# Tuning a minibinder against a Pseudomonas histidine kinase

The target is a Pseudomonas histidine kinase, or possibly one domain of it. Its binding site is a helical surface with an adjoining loop.

Target sequence: MLNGLQWQDRYPEFHSQSQALLSRAQECLLHLQLIDNDPDAVDCLIATLKQLGDEADIASVACVAGFSRQLLGALDSAQRGAGFQDQTLQALNDCFILLAWQLELVDPRDGALMLDDGEQLELLANLASVTRSASVVTDAGLGGAS

Starting 76-residue minibinder: SAAEQQAEKDAIDEIRLQVGALVRAFRLDGLPKDELLAGMERVFERAVGENPGSEVVARGAERIRDEVLRAIANEN

Here is the predicted structure of the unmutated complex.
Amino acid sequence: MLNGLQWQDRYPEFHSQSQALLSRAQECLLHLQLIDNDPDAVDCLIATLKQLGDEADIASVACVAGFSRQLLGALDSAQRGAGFQDQTLQALNDCFILLAWQLELVDPRDGALMLDDGEQLELLANLASVTRSASVVTDAGLGGAS
Amino acid sequence: SAAEQQAEKDAIDEIRLQVGALVRAFRLDGLPKDELLAGMERVFERAVGENPGSEVVARGAERIRDEVLRAIANEN
Repeated sequence: MLNGLQWQDRYPEFHSQSQALLSRAQECLLHLQLIDNDPDAVDCLIATLKQLGDEADIASVACVAGFSRQLLGALDSAQRGAGFQDQTLQALNDCFILLAWQLELVDPRDGALMLDDGEQLELLANLASVTRSASVVTDAGLGGAS
Repeated sequence: SAAEQQAEKDAIDEIRLQVGALVRAFRLDGLPKDELLAGMERVFERAVGENPGSEVVARGAERIRDEVLRAIANEN
């Protein structure tokens, strides 16, 4: 029967792989703080979050998969707008810290995550807010030129 | 002040990083549950002590404690 194994036995590499992906994403953020809108760092960040979301989906860790997809949506919004301004990068880092925390608290027996999503929703709302505010300022300054 | 707000945020981030490592050691490396709990309380005491009077840090530590206790409630 398929249920003789705990979740960790079915997905033994998930925790180490997901934490490594998140660490790589955080390194991409450090690069973006030093080199404005470095396209290699942006591409790495996007690819890394996509892989994290895909692996969380495979492992049935729905909260992490959903959070990763919403972060990807926010990255897309930043790319279409003013790029990765300091406030946007700080808000992303806050989300990554929470995401790393969620990964640590996934129950290895069944893959469950027992956190309420209130903080996640608040951090995503703040990320969207600072990204939108940066775009509005840039558009007033002759849109798209930046 | 912005400096105080940044210090409080950094303290909460640091709590999560250190407590997360303890949870990982408990689940993957055989750290006894009592040592996880004692280590977590030391992390909280340090963070609160480094941010005296900060309600943000104190409430953050309480939230993190509750999240860990809930997450490991059925683990030995």

The binder's first and third helices cover target Trp101 and Leu105, a hydrophobic patch bordered by acidic Asp94, Glu104 and Glu119. All structures here are computer-generated, and binding effects are predicted from them rather than measured. Each candidate mutates the current lead, the best binder so far, beginning with the starting design.

## Candidate 1

Is Ala71Val expected to increase affinity?

Result: No; a decrease is expected. Both side chains reach from helix 3 to target Leu105, so branched valine may simply crowd a snug fit.

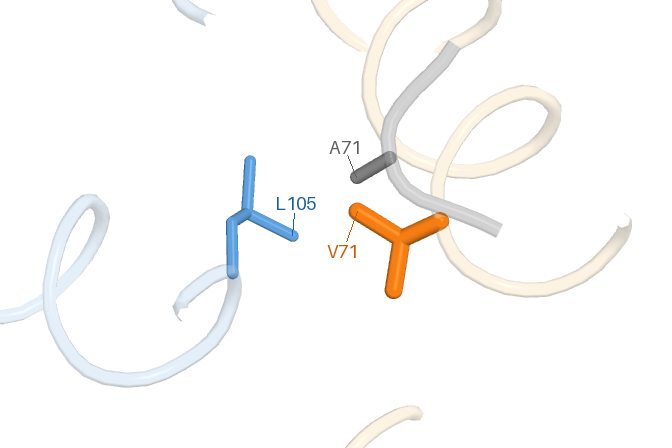
Ala71Val, with the old side chain gray, the new one orange and target Leu105 blue. Each close-up shows one of several predicted models, with close polar atoms joined by dashes; a bond that most other predictions lack is treated as absent in the text.

## Candidate 2

Does Gly20Asn help, hurt or make no difference?

Result: It hurts predicted binding badly. Glycine in helix 1 only grazes target Trp101 and Glu104, whereas asparagine presses against both. There is probably little room for a side chain.

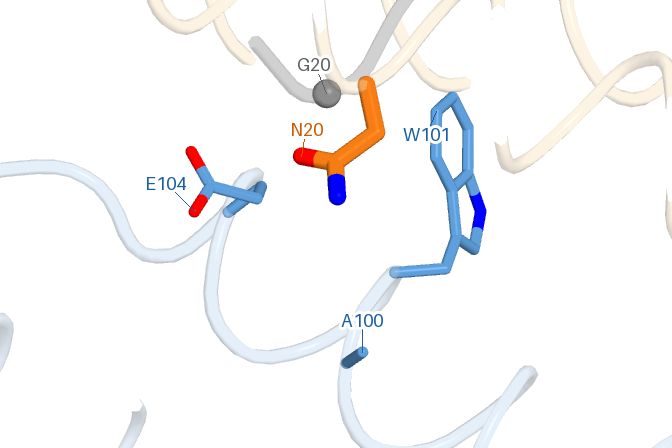
Gly20Asn beside target Ala100, Trp101 and Glu104.

## Candidate 3

Should Arg16Gln be considered a gain-of-binding mutation?

Result: No, it is predicted to lose much binding. Arginine in helix 1 lies against target Trp101 and forms a salt bridge with Glu119. Glutamine keeps only the packing, suggesting that the charge matters.

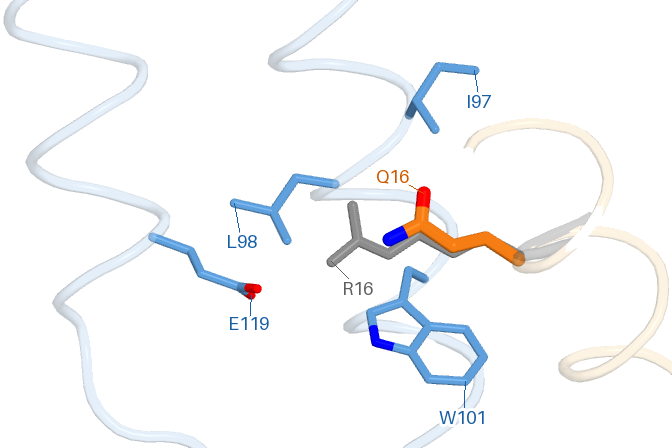
Arg16Gln with target Trp101 and Glu119.

## Candidate 4

Is Asp13Phe + Arg16Lys tolerated without loss of affinity?

Result: No, predicted affinity falls sharply. Phenylalanine keeps aspartate's contact with target Ile97 and removes a negative charge near Asp94, while lysine retains the Trp101 packing and Glu119 salt bridge. These contacts neither explain the loss nor single out a mutation.

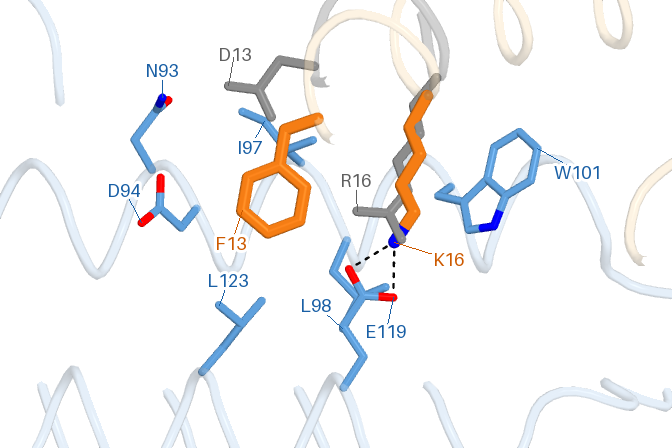
Asp13Phe + Arg16Lys with target Asp94, Ile97, Trp101 and Glu119.

## Candidate 5

Does Arg16Phe + Arg24Leu show enhanced affinity over the current lead?

Result: No, predicted affinity is greatly diminished. No reliable binding arrangement emerges. Removing the arginines' salt bridges to target Glu119 and Glu104 is a plausible cause, though the two effects cannot be separated.

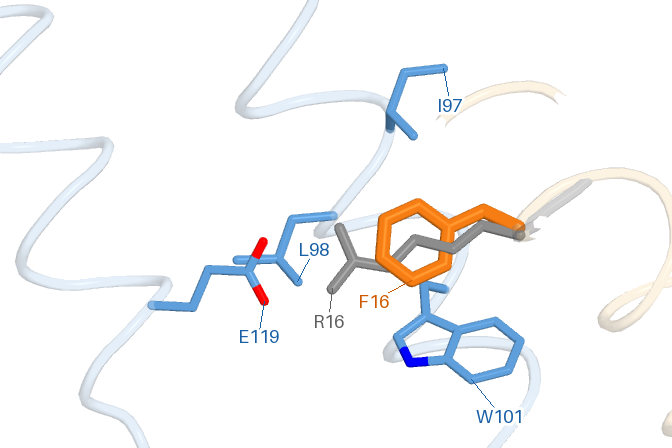
Arg16Phe overlaid on the earlier pose, near target Trp101 and Glu119.

## Candidate 6

Is Glu67Gln expected to increase affinity?

Result: No; a large decrease is expected. Glutamate in helix 3 hydrogen-bonds to target Trp101 and touches Leu115, but sits near like-charged Glu119. Glutamine bonds to both Trp101 and Glu119, yet leaves Leu115. The binder also shifts, and its Lys9 and Arg16 lose their salt bridges, which may outweigh the new bond.

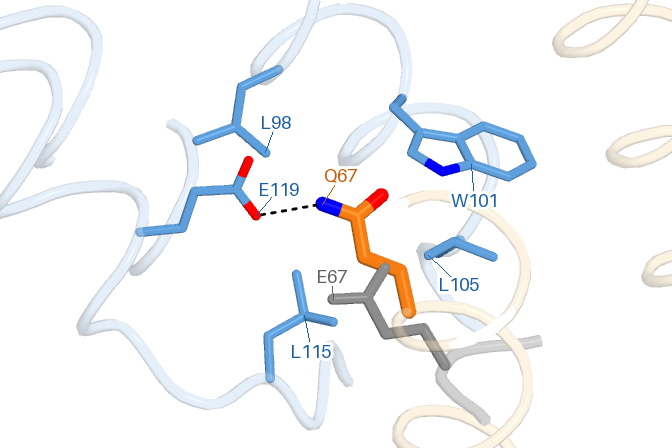
Glu67Gln with target Trp101, Leu115 and Glu119.

## Candidate 7

How would you rate Arg16Glu: helpful, harmful or neutral?

Result: Very harmful to modelled binding. Packing against target Trp101 survives, but the Glu119 salt bridge disappears, again pointing to a need for positive charge. A new hydrogen bond from binder Arg70 to the target's Met114 backbone apparently cannot compensate.

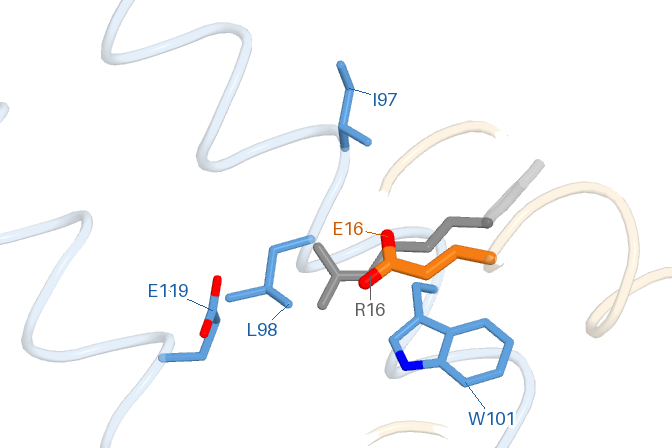
Arg16Glu near target Trp101 and Glu119.

## Candidate 8

Does Glu67Asp count as a gain-of-binding mutation?

Result: No, predicted binding is about the same, so Glu67 stays. Aspartate preserves the hydrogen bond to target Trp101 and the Leu115 contact, and also rests against Trp101. Either acid seems to serve, despite nearby Glu119.

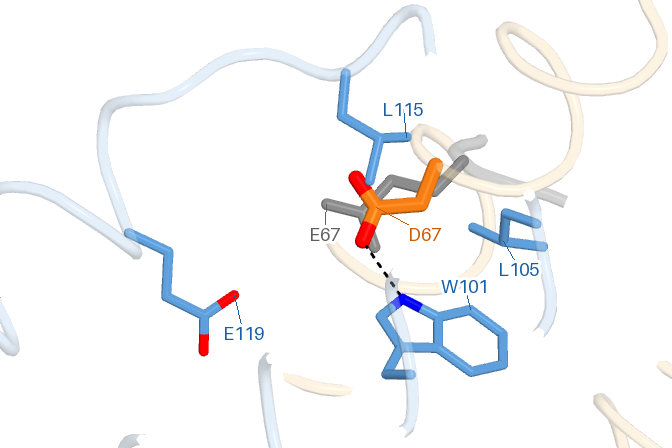
Glu67Asp with target Trp101, Leu115 and Glu119.

## Candidate 9

Is Arg27Tyr tolerated without loss of affinity?

Result: No, the computed loss is large. Arginine hydrogen-bonds to the backbone of target Glu104 and Val106; tyrosine instead lies along loop residues Asp107, Pro108 and Arg109. The binder moves, losing salt bridges to target Asp94 and Glu119 while gaining one to Glu104. Accommodating the rigid ring may force that move.

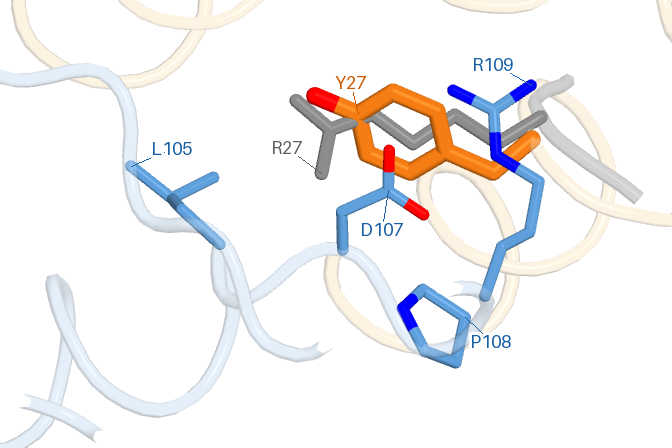
Arg27Tyr by target Asp107, Pro108 and Arg109, with the old binder overlaid on the new pose.

## Candidate 10

Does Val23Lys enhance affinity over the current lead?

Result: No, expected affinity is much diminished. Valine nestles against target Leu105, whereas the lysine variant cannot be placed with confidence. A long, charged side chain probably suits this hydrophobic spot poorly.

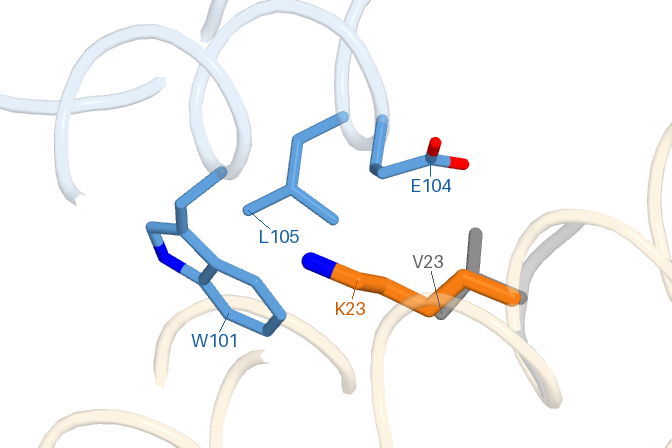
Val23Lys superimposed on the earlier pose, with target Trp101, Glu104 and Leu105.

## Candidate 11

Is Asp13Glu + Arg24Tyr expected to increase affinity?

Result: No; a decrease is expected. Position 13 still touches target Ile97, but tyrosine gives up arginine's packing on His15 and salt bridge with Glu104 without finding a lasting partner. That may explain the decline, although neither mutation is isolated.

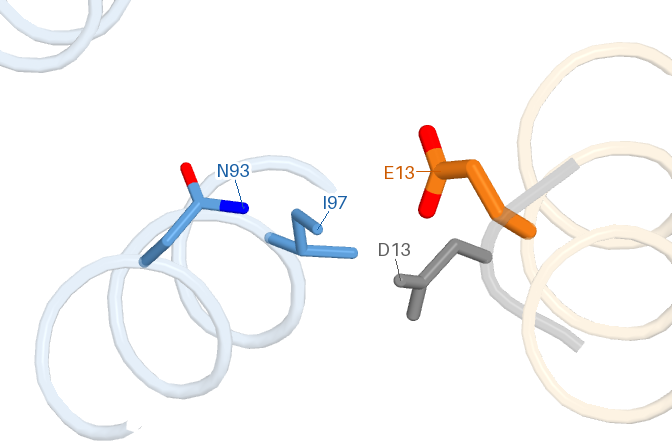
Asp13Glu beside target Asn93 and Ile97.

## Candidate 12

Does Ala71Leu help, hurt or change nothing?

Result: It hurts predicted binding greatly. Alanine fits against target Leu105, while leucine only brushes Glu104 and Leu105, though binder Leu17 gains contact with target Ile97. Together with valine's result, this suggests position 71 should stay small.

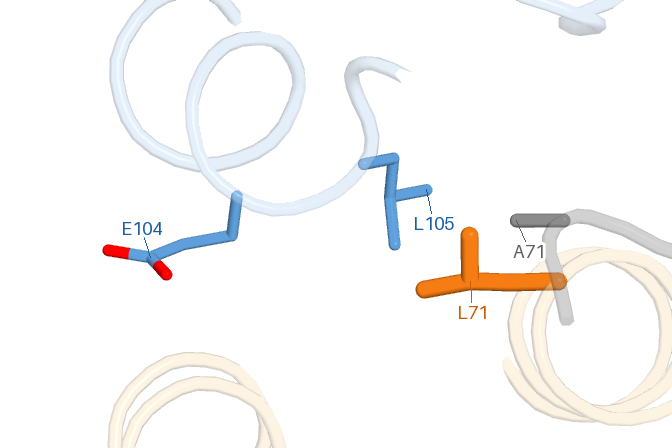
Ala71Leu with target Glu104 and Leu105.

## Candidate 13

Should Ala21Pro be considered a gain-of-binding mutation?

Result: Yes, it gains predicted binding and becomes the current lead. Neither residue makes consistent target contact, but binder Gln6 now meets target Gln90, and binder Leu17 meets target Ile97. Proline usually disrupts helices; here it may subtly reshape helix 1, though the mechanism is uncertain.

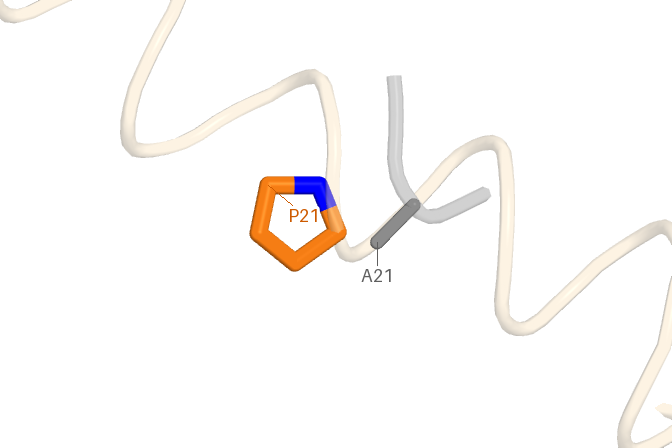
Ala21Pro, with no target residue close enough to draw.

## Candidate 14

Is Arg16Lys tolerated without loss of affinity?

Result: Yes, and predicted affinity even improves, so Lys16 joins Pro21 in the current lead. Lysine keeps the contact with target Trp101 and the Glu119 salt bridge, and adds packing against Ile97, which may account for the gain.

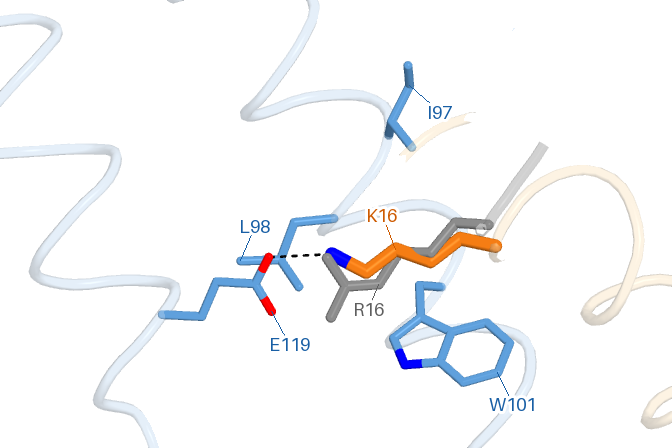
Arg16Lys with target Ile97, Trp101 and Glu119.

## Candidate 15

Does Asp13Asn + Lys16Arg show enhanced affinity over the current lead?

Result: Yes, predicted affinity is enhanced, and both mutations carry forward. Asparagine still touches target Ile97 and replaces a like-charge encounter with Asp94 by a hydrogen bond. Arginine keeps the Glu119 bridge but drops lysine's Ile97 contact, and binder Arg27 loses a bond to the target's Leu105 backbone.

This design differs from candidate 13 only by Asn13, so the advance over that design belongs to asparagine, probably through relieved repulsion and the new bond.

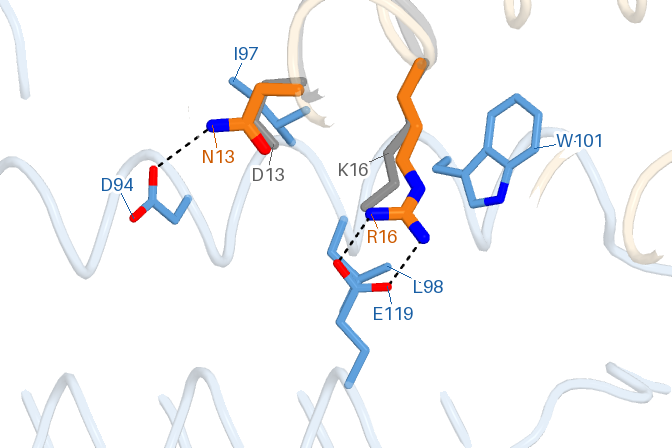
Asp13Asn + Lys16Arg with target Asp94, Ile97, Trp101 and Glu119.

## Candidate 16

Is Arg27Leu expected to increase affinity?

Result: No; essentially no change is expected, and Arg27 stays. Leucine trades the backbone bonds to target Glu104 and Val106 for packing against Pro108. Other new contacts may compensate: binder Arg24 hydrogen-bonds to target His15, and binder Leu28 reaches target Gln8 and Pro108.

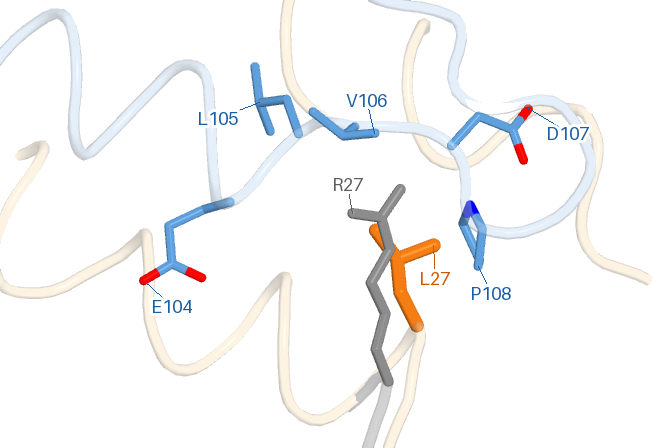
Arg27Leu near target Glu104, Val106 and Pro108.

## Candidate 17

How would you rate Asn13Glu: helpful, harmful or neutral?

Result: Very harmful to predicted binding. Glutamate still touches target Ile97, but swaps the hydrogen bond to Asp94 for a nearby negative charge, which likely repels it. Binder Gln6 also loses contact with target Gln90.

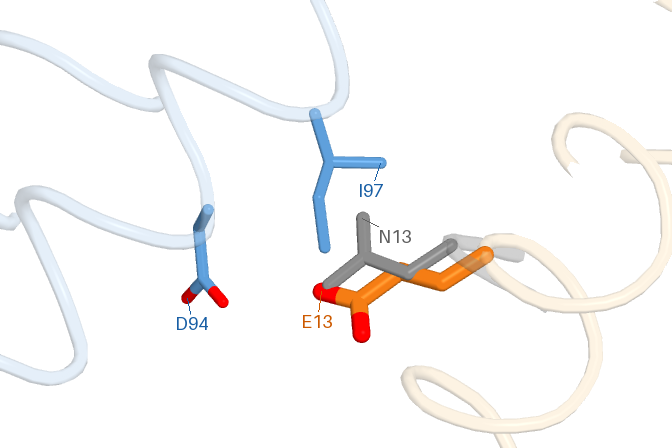
Asn13Glu beside target Asp94 and Ile97.

## The final design

Candidate 15 is the best overall. It differs from the start by Asp13Asn + Ala21Pro, has a confidently modelled interface and is predicted to bind far better.

Final sequence: SAAEQQAEKDAINEIRLQVGPLVRAFRLDGLPKDELLAGMERVFERAVGENPGSEVVARGAERIRDEVLRAIANEN

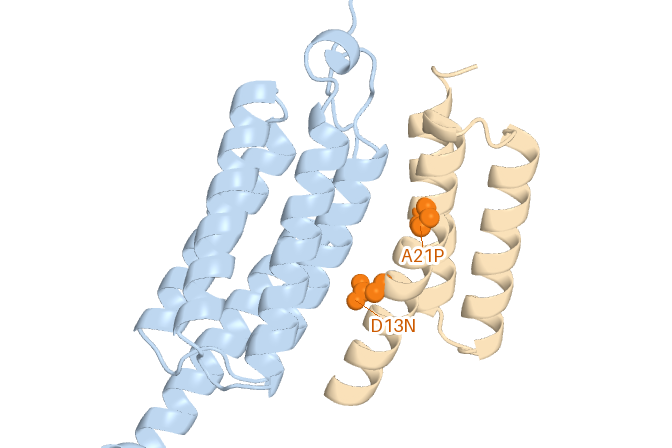
The final complex, with the target pale blue, the binder pale orange and side chains that differ from the start as orange spheres.

## What this target wants

The predictions favor a close hydrophobic fit, with binder Val19, Ile64 and Val68 against target Trp101, and binder Val23 and Ala71 against target Leu105. They disfavor enlarging binder Gly20 or Ala71, or placing lysine at 23.

Around that patch, they favor partners for the target's acids: asparagine rather than an acid at binder position 13 for Asp94, arginine or lysine at 16 for Glu119, and probably arginine at 24 for Glu104, although position 24 never changes alone. Binder position 67 is the exception, where either acid fares much better than glutamine.

Near the target's loop, binder position 27 accepts arginine or leucine, while tyrosine is best avoided. Finally, the predictions favor proline at binder position 21, which appears to improve the fit indirectly.